# Antibody Fv variants against plasmid maintenance system killer protein

The target is plasmid maintenance system killer protein: MIKSWKHKGLQRFFETGSASGVNPNHVKRLRMRLQVIDQAEIIDDINLAGYRLHQLQGDRADTWSVSVSGNWRITFEFRDGDAYILNYEDYH

The starting Fv, numbered sequentially along each of its heavy (HC) and light (LC) chains: VH: QVQLVQSGAEVKKPGASVKVSCKASGYTFTDGTMNWVRQATGQGLEWMGWILPGKGMTGYAQKFQGRVTMTRNTSISTAYMELSSLRSEDTAVYYCARLSWDSDDDDLDYWGQGTTVTVSS VL: QSVLTQPPSVSAAPGQKVTISCSGSSSIIDRNKISWYQQLPGTAPKLLIYDNNKRPSGIPDRFSGSKSGTSATLGITGLQTGDEADYYCGTVLYSGSFYVVFGGGTKLTVL

Modelled complex:
């Protein structure tokens, strides 16, 4: 289950469906990626085609990343079937 | 060509369960959601829920929560919808439909032929 | 009360133009992609219009879609007797989980 958020717009989208805080071109991908993250029991459950699931490096080594579109990512920590500190980031 | 072929008509008594199948071909079954939609005679379309076949993740419409179970067998590219505790108002045509996976659009681009389920005493 | 509202029926003669409306709140219509489905008598629905105004391959250009504010519109020109069908608008909404919503449907009669 998703337990905590860093990105308020992503949280509002998950909880209410309001896309005002996210890129409207990402809505379909965000919907499905968030459902997968919320329902996952183990990290490999998130390892779907096109998600490019990987662990970040260095001081972010506790953080996982899934691709949304272009340089945009959902990032999160994952422990015991729960996801924490969900963020929606543009990597440049 | 994408094709969704559903199982045949069912006649059930109230309180029974029904399980409808939907065999997919012409695309990668695990890439996208399969959706179930029903239509009572002379009525509109009613969405029931989705399954993501790769991992078997599901989401159900609140109205059907607790009575519907969606499953799949990926080795034969087949999705299933089971509805329990049937009532006369569950008499409908049940469709499977694919949510488009190759675009950013929110549409059901291919539909099965429909399965008639009749619930009568 | 339906999230998407359609007139129950419309009619026109062969060769004429008809429009079918799909009304909802601005937060639904303006902010979401609207699709249209055609259901010929005794058949499954078929995707007719997606992304508000785009046609899948094989759908003739006499079918068109548009939206403005609180309304989406399906337009059909050069009406044929084979266009007699039920027409549904639809969209995907998101609140915790995604869900699909349809309008109530519009029966088109070609006189």
């Amino acid at each position: 289950m998703i337990k905590s958020w860093k990105h308020k717009g992503l949280q509002r989208f998950f909880e209410t469906g309001s896309a005002s805080g996210v890129n409207p071109n990402h809505v379909k991908r965000l919907r499905m990626r968030l459902q997968v993250i919320d329902q996952a029991e183990i990290i490999d459950d998130i390892n779907l085609a096109g998600y490019r699931l990987h662990q970040l490096q260095g001081d972010r080594a506790d953080t996982w990343s899934v691709s949304v579109s272009g340089n945009w990512r959902i990032t999160f920590e994952f422990r015991d079937g729960d996801a924490y500190i969900l963020n929606y980031e543009d990597y440049h | 060509q994408v094709q969704l072929v559903q199982s045949g008509a069912e006649v059930k008594k109230p309180g029974a369960s029904v399980k409808v199948s939907c065999k997919a071909s012409g695309y990668t079954f695990t890439d996208g959601t399969m959706n179930w939609v029903r239509q009572a005679t002379g009525q509109g379309l009613e969405w029931m829920g989705w399954i993501l076949p790769g991992k078997g993740m599901t989401g159900y419409a609140q109205k059907f929560q607790g009575r519907v179970t969606m499953t799949r067998n990926t080795s034969i590219s087949t999705a299933y919808m089971e509805l329990s505790s049937l009532r006369s108002e569950d008499t409908a045509v049940y469709y499977c439909a694919r949510l488009s996976w190759d675009s950013d659009d929110d549409d059901l681009d291919y539909w099965g032929q429909g399965t008639t389920v009749t619930v009568s005493s | 009360q339906s999230v998407l509202t359609q007139p129950p029926s419309v009619s026109a003669a062969p060769g004429q133009k008809v429009t079918i409306s799909c009304s909802g709140s601005s937060s639904i219509i303006d902010r979401n992609k609207i699709s249209w489905y055609q259901q010929l008598p005794g058949t499954a629905p078929k995707l007719l219009i997606y992304d508000n105004n785009k046609r899948p391959s094989g759908i003739p250009d006499r079918f068109s879609g548009s939206k403005s504010g609180t309304s989406a519109t399906l337009g059909i020109t050069g009406l044929q007797t084979g266009d007699e069908a039920d027409y549904y608008c639809g969209t995907v909404l998101y609140s915790g989980s995604f869900y699909v919503v349809f309008g109530g449907g519009t029966k088109l009669t070609v006189l």

All structures and binding effects described here come from prediction, not measurement.

## CDR-H3 and CDR-H2

With HC D104E in CDR-H3, predicted binding to the target appears unaffected. The aspartate forms a salt bridge with target R29, whereas the longer glutamate only grazes target N25, K28 and R29. Keeping the charge does not keep the ion pair, but that pair seems to contribute little. The starting design remains the parent, the best design so far on which each variant is built.

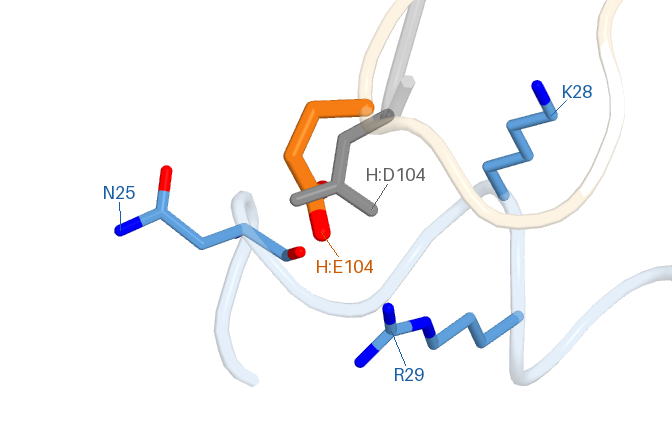
HC D104E beside target N25, K28 and R29, with the old side chain in gray, the new one in orange and target residues in blue. These views use one predicted model apiece and draw its polar contacts as dashes; the text goes by what most predictions agree on, which may be fewer bonds.

HC L99N, also in CDR-H3, improves predicted affinity and becomes the parent. The leucine has no steady contact with the target, while the asparagine hydrogen-bonds to target K28. Elsewhere, HC L52 comes to rest against target L48. A smaller, polar side chain plausibly suits the surroundings of a charged lysine better than a hydrophobic one does.

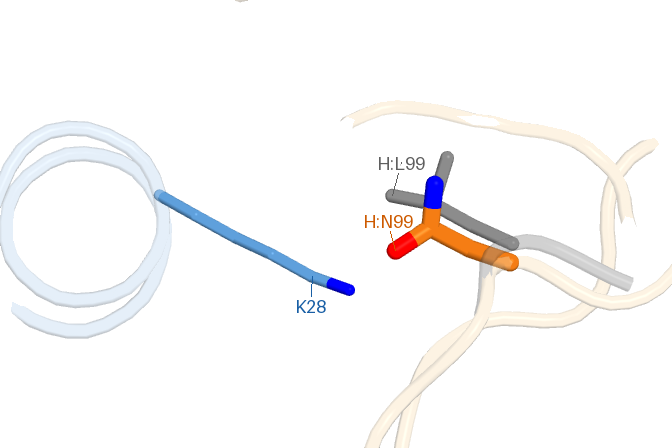
HC L99N shown with target K28.

Against this parent, HC L52I in CDR-H2 is predicted to give a poorer binder, so leucine stays. The isoleucine touches target M32 instead of target L48. HC K55 picks up a contact with that target leucine, but the LC G96 backbone loses its hydrogen bond to target Q35. Since the two side chains are isomers, shape is the likely cause: branching closer to the backbone may shift how the Fv sits.

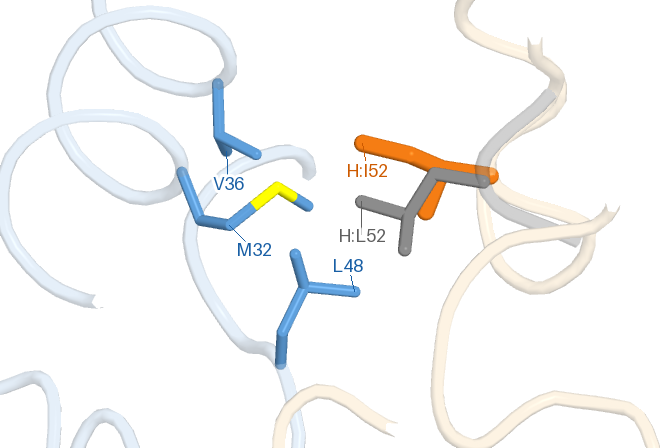
HC L52I among target M32, V36 and L48.

## CDR-L3 and the target loop at G17

The variant bearing LC Y94T outperforms the parent in the predictions and replaces it. The tyrosine lies against target F13, F14, G17 and R31. Threonine gives up the phenylalanines but hydrogen-bonds to target R31, and it keeps both the contact and the backbone-to-backbone hydrogen bond with target G17. HC K55 also gains contact with target L48. The bulky ring may fit this site less comfortably than its broad contact suggests.

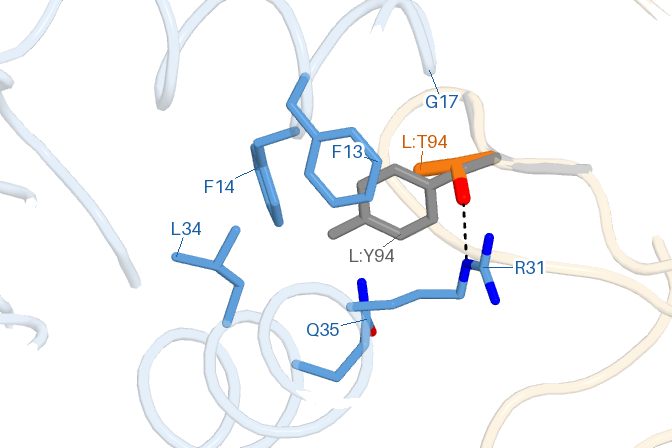
LC Y94T with target F13, F14, G17, R31, L34 and Q35.

## The heavy chain along the target helix from K28 to Q39

For the HC M57G variant, predicted affinity declines sharply, and the parent is kept. This CDR-H2 methionine stretches across target V36, Q39, A40 and D45. With glycine, the complex cannot be modelled with confidence, so there are no new contacts to compare. Losing the side chain probably removes important packing and may also loosen the loop.

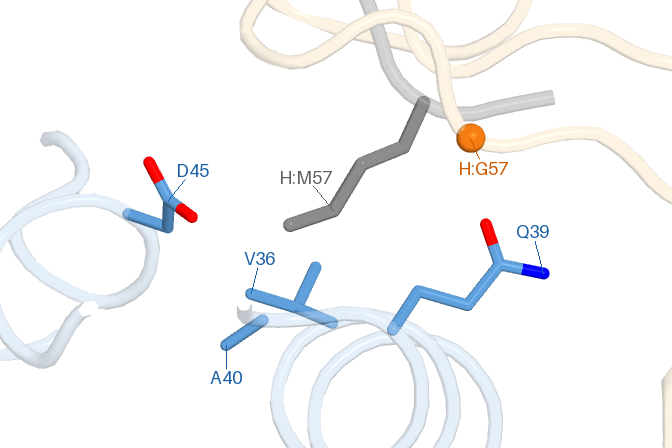
HC M57G near target V36, Q39, A40 and D45.

In the presence of HC W50N, modelled binding appears greatly diminished, and the substitution is dropped. The tryptophan, also in CDR-H2, rests against target Q35, and the asparagine variant yields no reliable bound structure. A small amide presumably cannot replace the broad ring, either as a surface for the target helix or as support for neighboring binder loops.

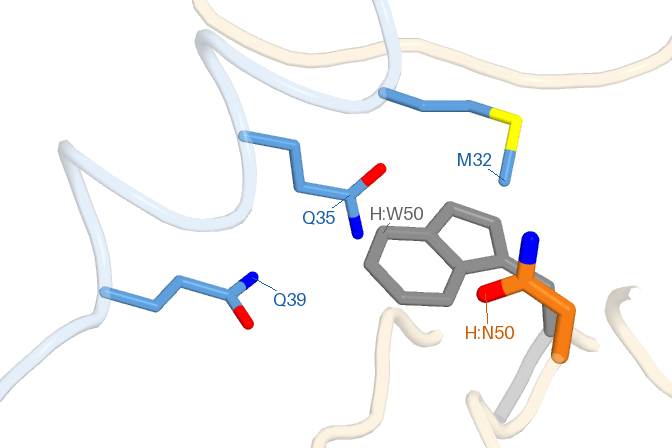
HC W50N alongside target M32, Q35 and Q39.

HC S103V in CDR-H3 leaves predicted affinity about where it is and is not carried forward. The serine's backbone hydrogen-bonds to target K28, while the valine only brushes target M32 and Y51. HC N99, S100 and D105 also lose their hydrogen bonds to that lysine. In exchange, HC D104 contacts target K28 and bonds to the backbone of target R29, and LC D51 forms a salt bridge with target K28. These polar arrangements seem roughly equivalent.

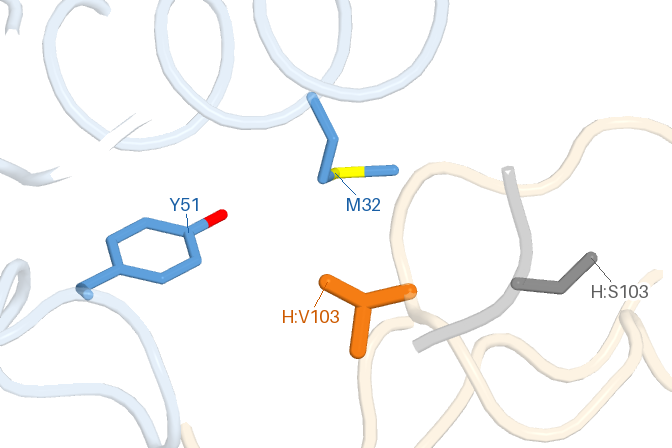
HC S103V with target M32 and Y51, the old binder superimposed on the new pose.

HC T33I in CDR-H1 is expected to bind more weakly than the parent, so threonine stays. Both side chains touch target M32. HC W101 gains contact with target L48 and a hydrogen bond to the backbone of target A49, and HC D102 pairs with target R33. Meanwhile, HC K55 loses its hydrogen bond to the backbone of target D44, and LC F98 parts from target Q35. The larger side chain may nudge the interface, though these mixed changes do not clearly explain the decline.

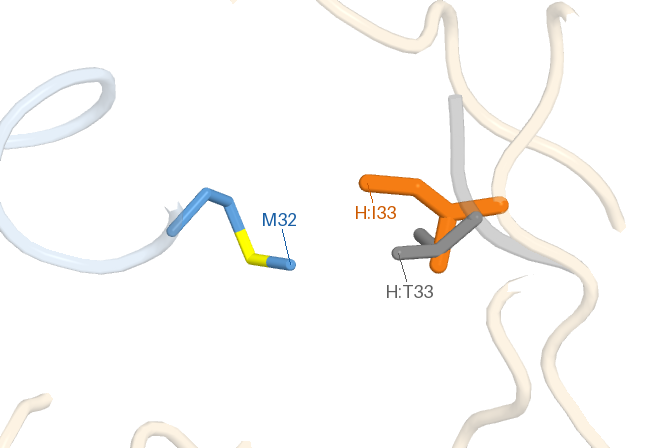
HC T33I next to target M32.

## CDR-L3 against target R31 and Q35

The binder bearing LC F98M is computed to perform like the parent, which stays in place. Methionine touches target R31, M32 and Q35 just as phenylalanine does, although LC T94 no longer nestles against target G17. A flexible hydrophobic chain seems to cover this stretch of helix about as well as an aromatic ring.

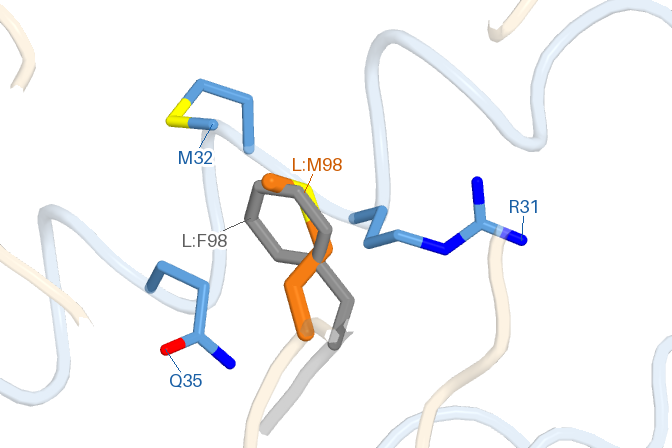
LC F98M facing target R31, M32 and Q35.

For LC T94M + LC F98L, predicted affinity improves, and both substitutions pass into the new parent. LC M94 trades the threonine's hydrogen bond to target R31 for packing against target F14, R31 and Q35, while preserving the backbone bond to target G17. LC L98 still touches target R31 and Q35 but no longer reaches target M32. Aliphatic side chains may suit the nonpolar stems of the target's arginine and glutamine. Neither substitution is tested alone, so the credit belongs to the pair.

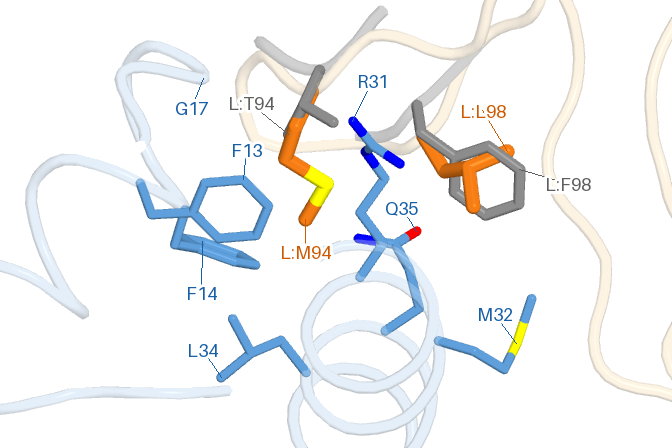
LC T94M + LC F98L with target F13, F14, G17, R31, M32, L34 and Q35.

## Heavy-chain contacts around target Q39 and K28

With HC T58I in CDR-H2, computed binding appears unaffected, and the parent keeps its threonine. Either residue hydrogen-bonds to target Q39 through its own backbone, which probably explains why swapping a polar side chain for a hydrophobic one matters so little.

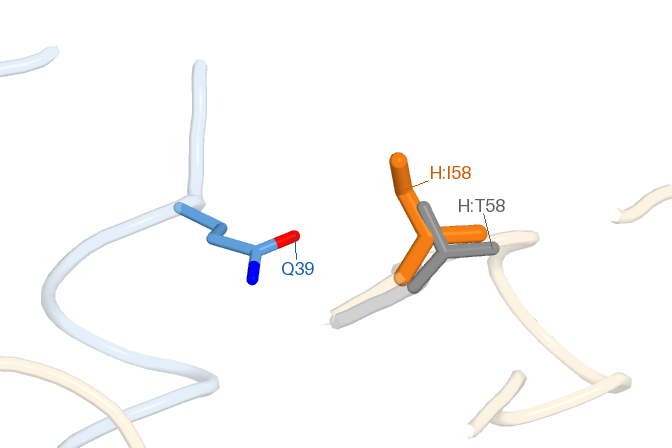
HC T58I beside target Q39.

HC N99S leaves predicted affinity essentially as is, so asparagine is retained. Serine loses the hydrogen bond to target K28 and makes no steady target contact, and the HC S100 backbone also lets go of the lysine. Target K28 instead finds the HC D104 backbone and a salt bridge with HC D106. This suggests that the earlier gain from HC L99N owes more to replacing leucine with something small and polar than to a particular hydrogen bond.

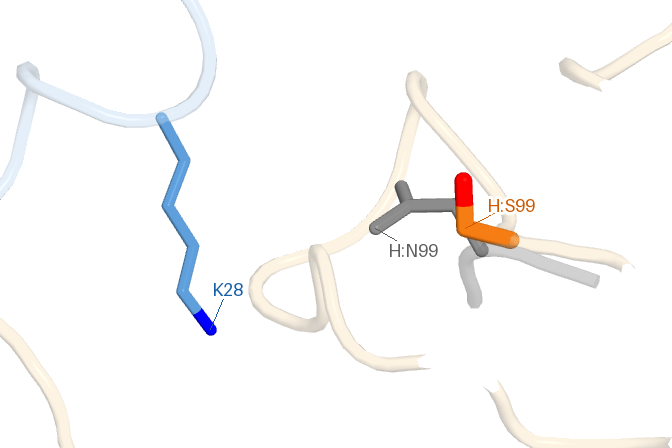
HC N99S near target K28.

Against the parent, HC M57Y is predicted to make a poorer binder and is set aside. Tyrosine meets target V36, Q39 and D45, as methionine does in this parent, and adds a hydrogen bond to the backbone of target D45. The contacts alone do not explain the loss. A rigid ring may simply follow this surface less well than a flexible chain.

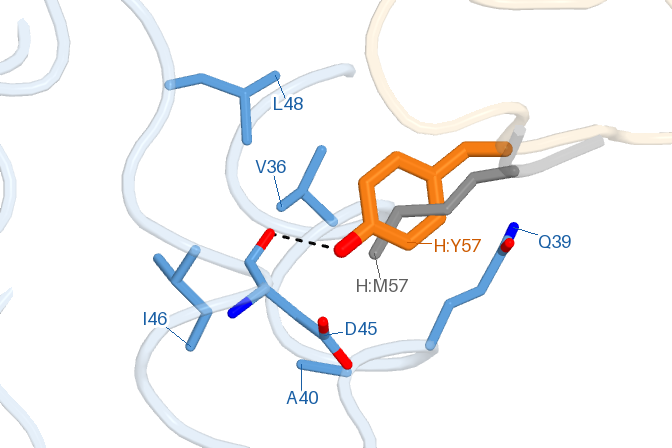
HC M57Y among target V36, Q39, A40, D45, I46 and L48.

The HC D106N variant performs like the parent in the predictions and is not adopted. The aspartate leans on target K28 and forms a salt bridge with target R31, whereas the neutral asparagine hardly reaches the lysine. HC N99, S100 and S103 lose their hydrogen bonds to target K28, but HC D107 and LC D51 form salt bridges with it. Other acidic residues appear able to compensate for the missing charge.

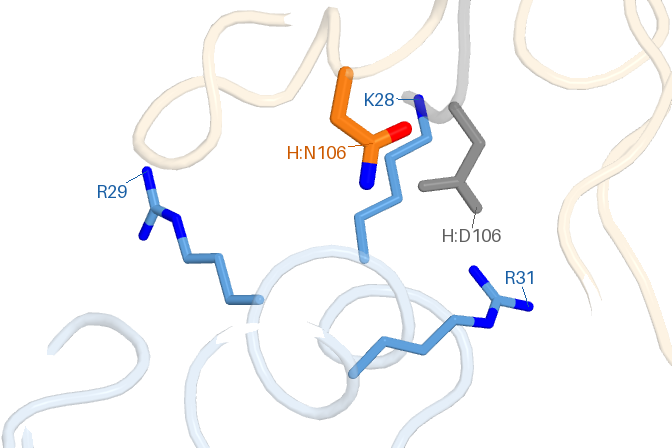
HC D106N with target K28, R29 and R31.

For HC D104W, predicted affinity holds steady, and the parent is unchanged. The salt bridge to target R29 gives way to contact between the tryptophan and target M32. HC W50 loses its own contact with that methionine, and HC S103 loses its backbone hydrogen bond to target K28. Together with HC D104E, this suggests that the position requires neither a charge nor a particular size.

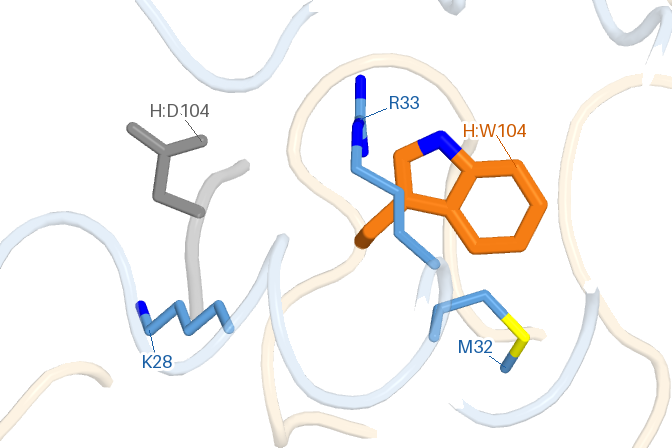
HC D104W with target K28, M32 and R33, the old binder superimposed on the new pose.

With HC M57I, modelled binding appears diminished, so methionine stays. Isoleucine keeps contact with target V36 and Q39 but not target D45, and the LC G96 backbone loses its hydrogen bond to target Q35. Read alongside the glycine and tyrosine variants, this points to a need for a long, flexible, unbranched side chain, beyond hydrophobicity alone.

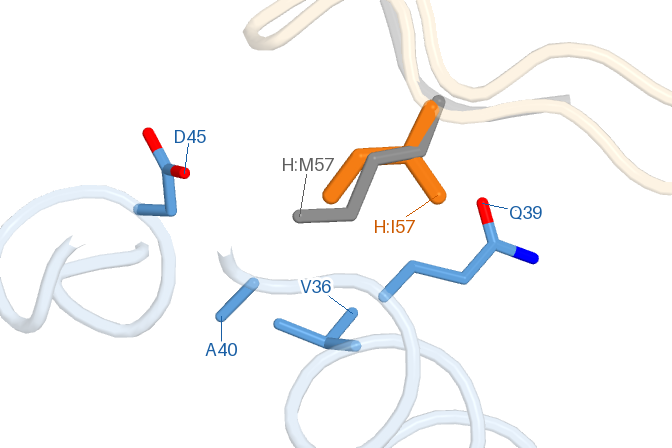
HC M57I near target V36, Q39, A40 and D45.

HC D105Q in CDR-H3 makes little difference to predicted affinity and is not kept. Glutamine preserves the hydrogen bond that the aspartate makes to target K28. That bond comes from the binder's backbone, which is probably why the side-chain charge is dispensable.

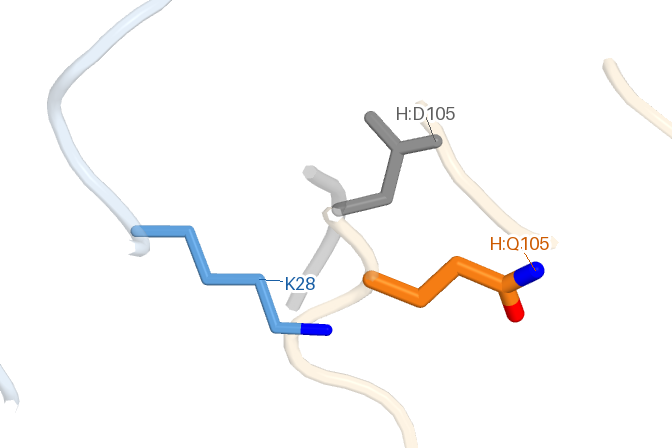
HC D105Q alongside target K28.

## The whole interface

The best design overall carries HC L99N + LC T94M + LC F98L, with LC position 94 having passed from tyrosine through threonine to methionine. It is predicted to bind far better than the starting Fv, and its interface is modelled with confidence.

Its sequence: VH: QVQLVQSGAEVKKPGASVKVSCKASGYTFTDGTMNWVRQATGQGLEWMGWILPGKGMTGYAQKFQGRVTMTRNTSISTAYMELSSLRSEDTAVYYCARNSWDSDDDDLDYWGQGTTVTVSS VL: QSVLTQPPSVSAAPGQKVTISCSGSSSIIDRNKISWYQQLPGTAPKLLIYDNNKRPSGIPDRFSGSKSGTSATLGITGLQTGDEADYYCGTVLMSGSLYVVFGGGTKLTVL

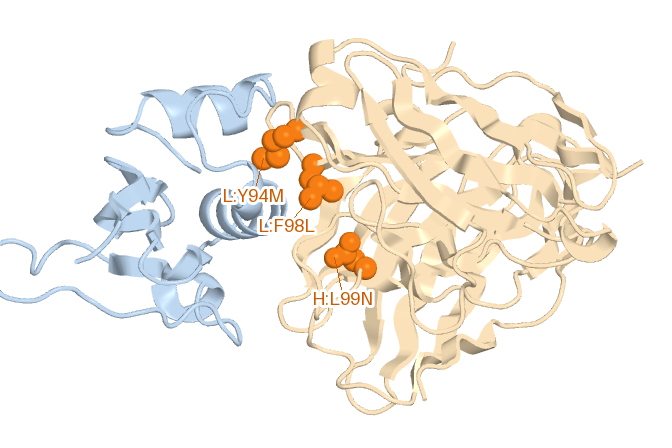
The whole final complex, with the target in pale blue, the binder in pale orange and side chains that differ from the start as orange spheres.

The predictions favor a binder that closely fits the target helix bearing R31, M32, Q35, V36 and Q39, along with nearby target D45 and L48. On the heavy chain, that means a broad aromatic at HC W50, a flexible methionine at HC 57, leucine at HC 52 and a compact threonine at HC 33. On the light chain, they favor LC M94 and LC L98 together against target R31 and Q35, with the CDR-L3 backbone hydrogen-bonded to target F14 and G17.

Near target K28, they favor a small polar residue, asparagine or serine, at HC 99. HC 103 through 106 each tolerate the single substitutions tried, as does HC 58, though none of those improves predicted binding.

They disfavor, above all, cutting HC W50 or HC M57 down to a small residue. They also argue against isoleucine at HC 33, 52 or 57, tyrosine at HC 57 or LC 94, and leucine at HC 99.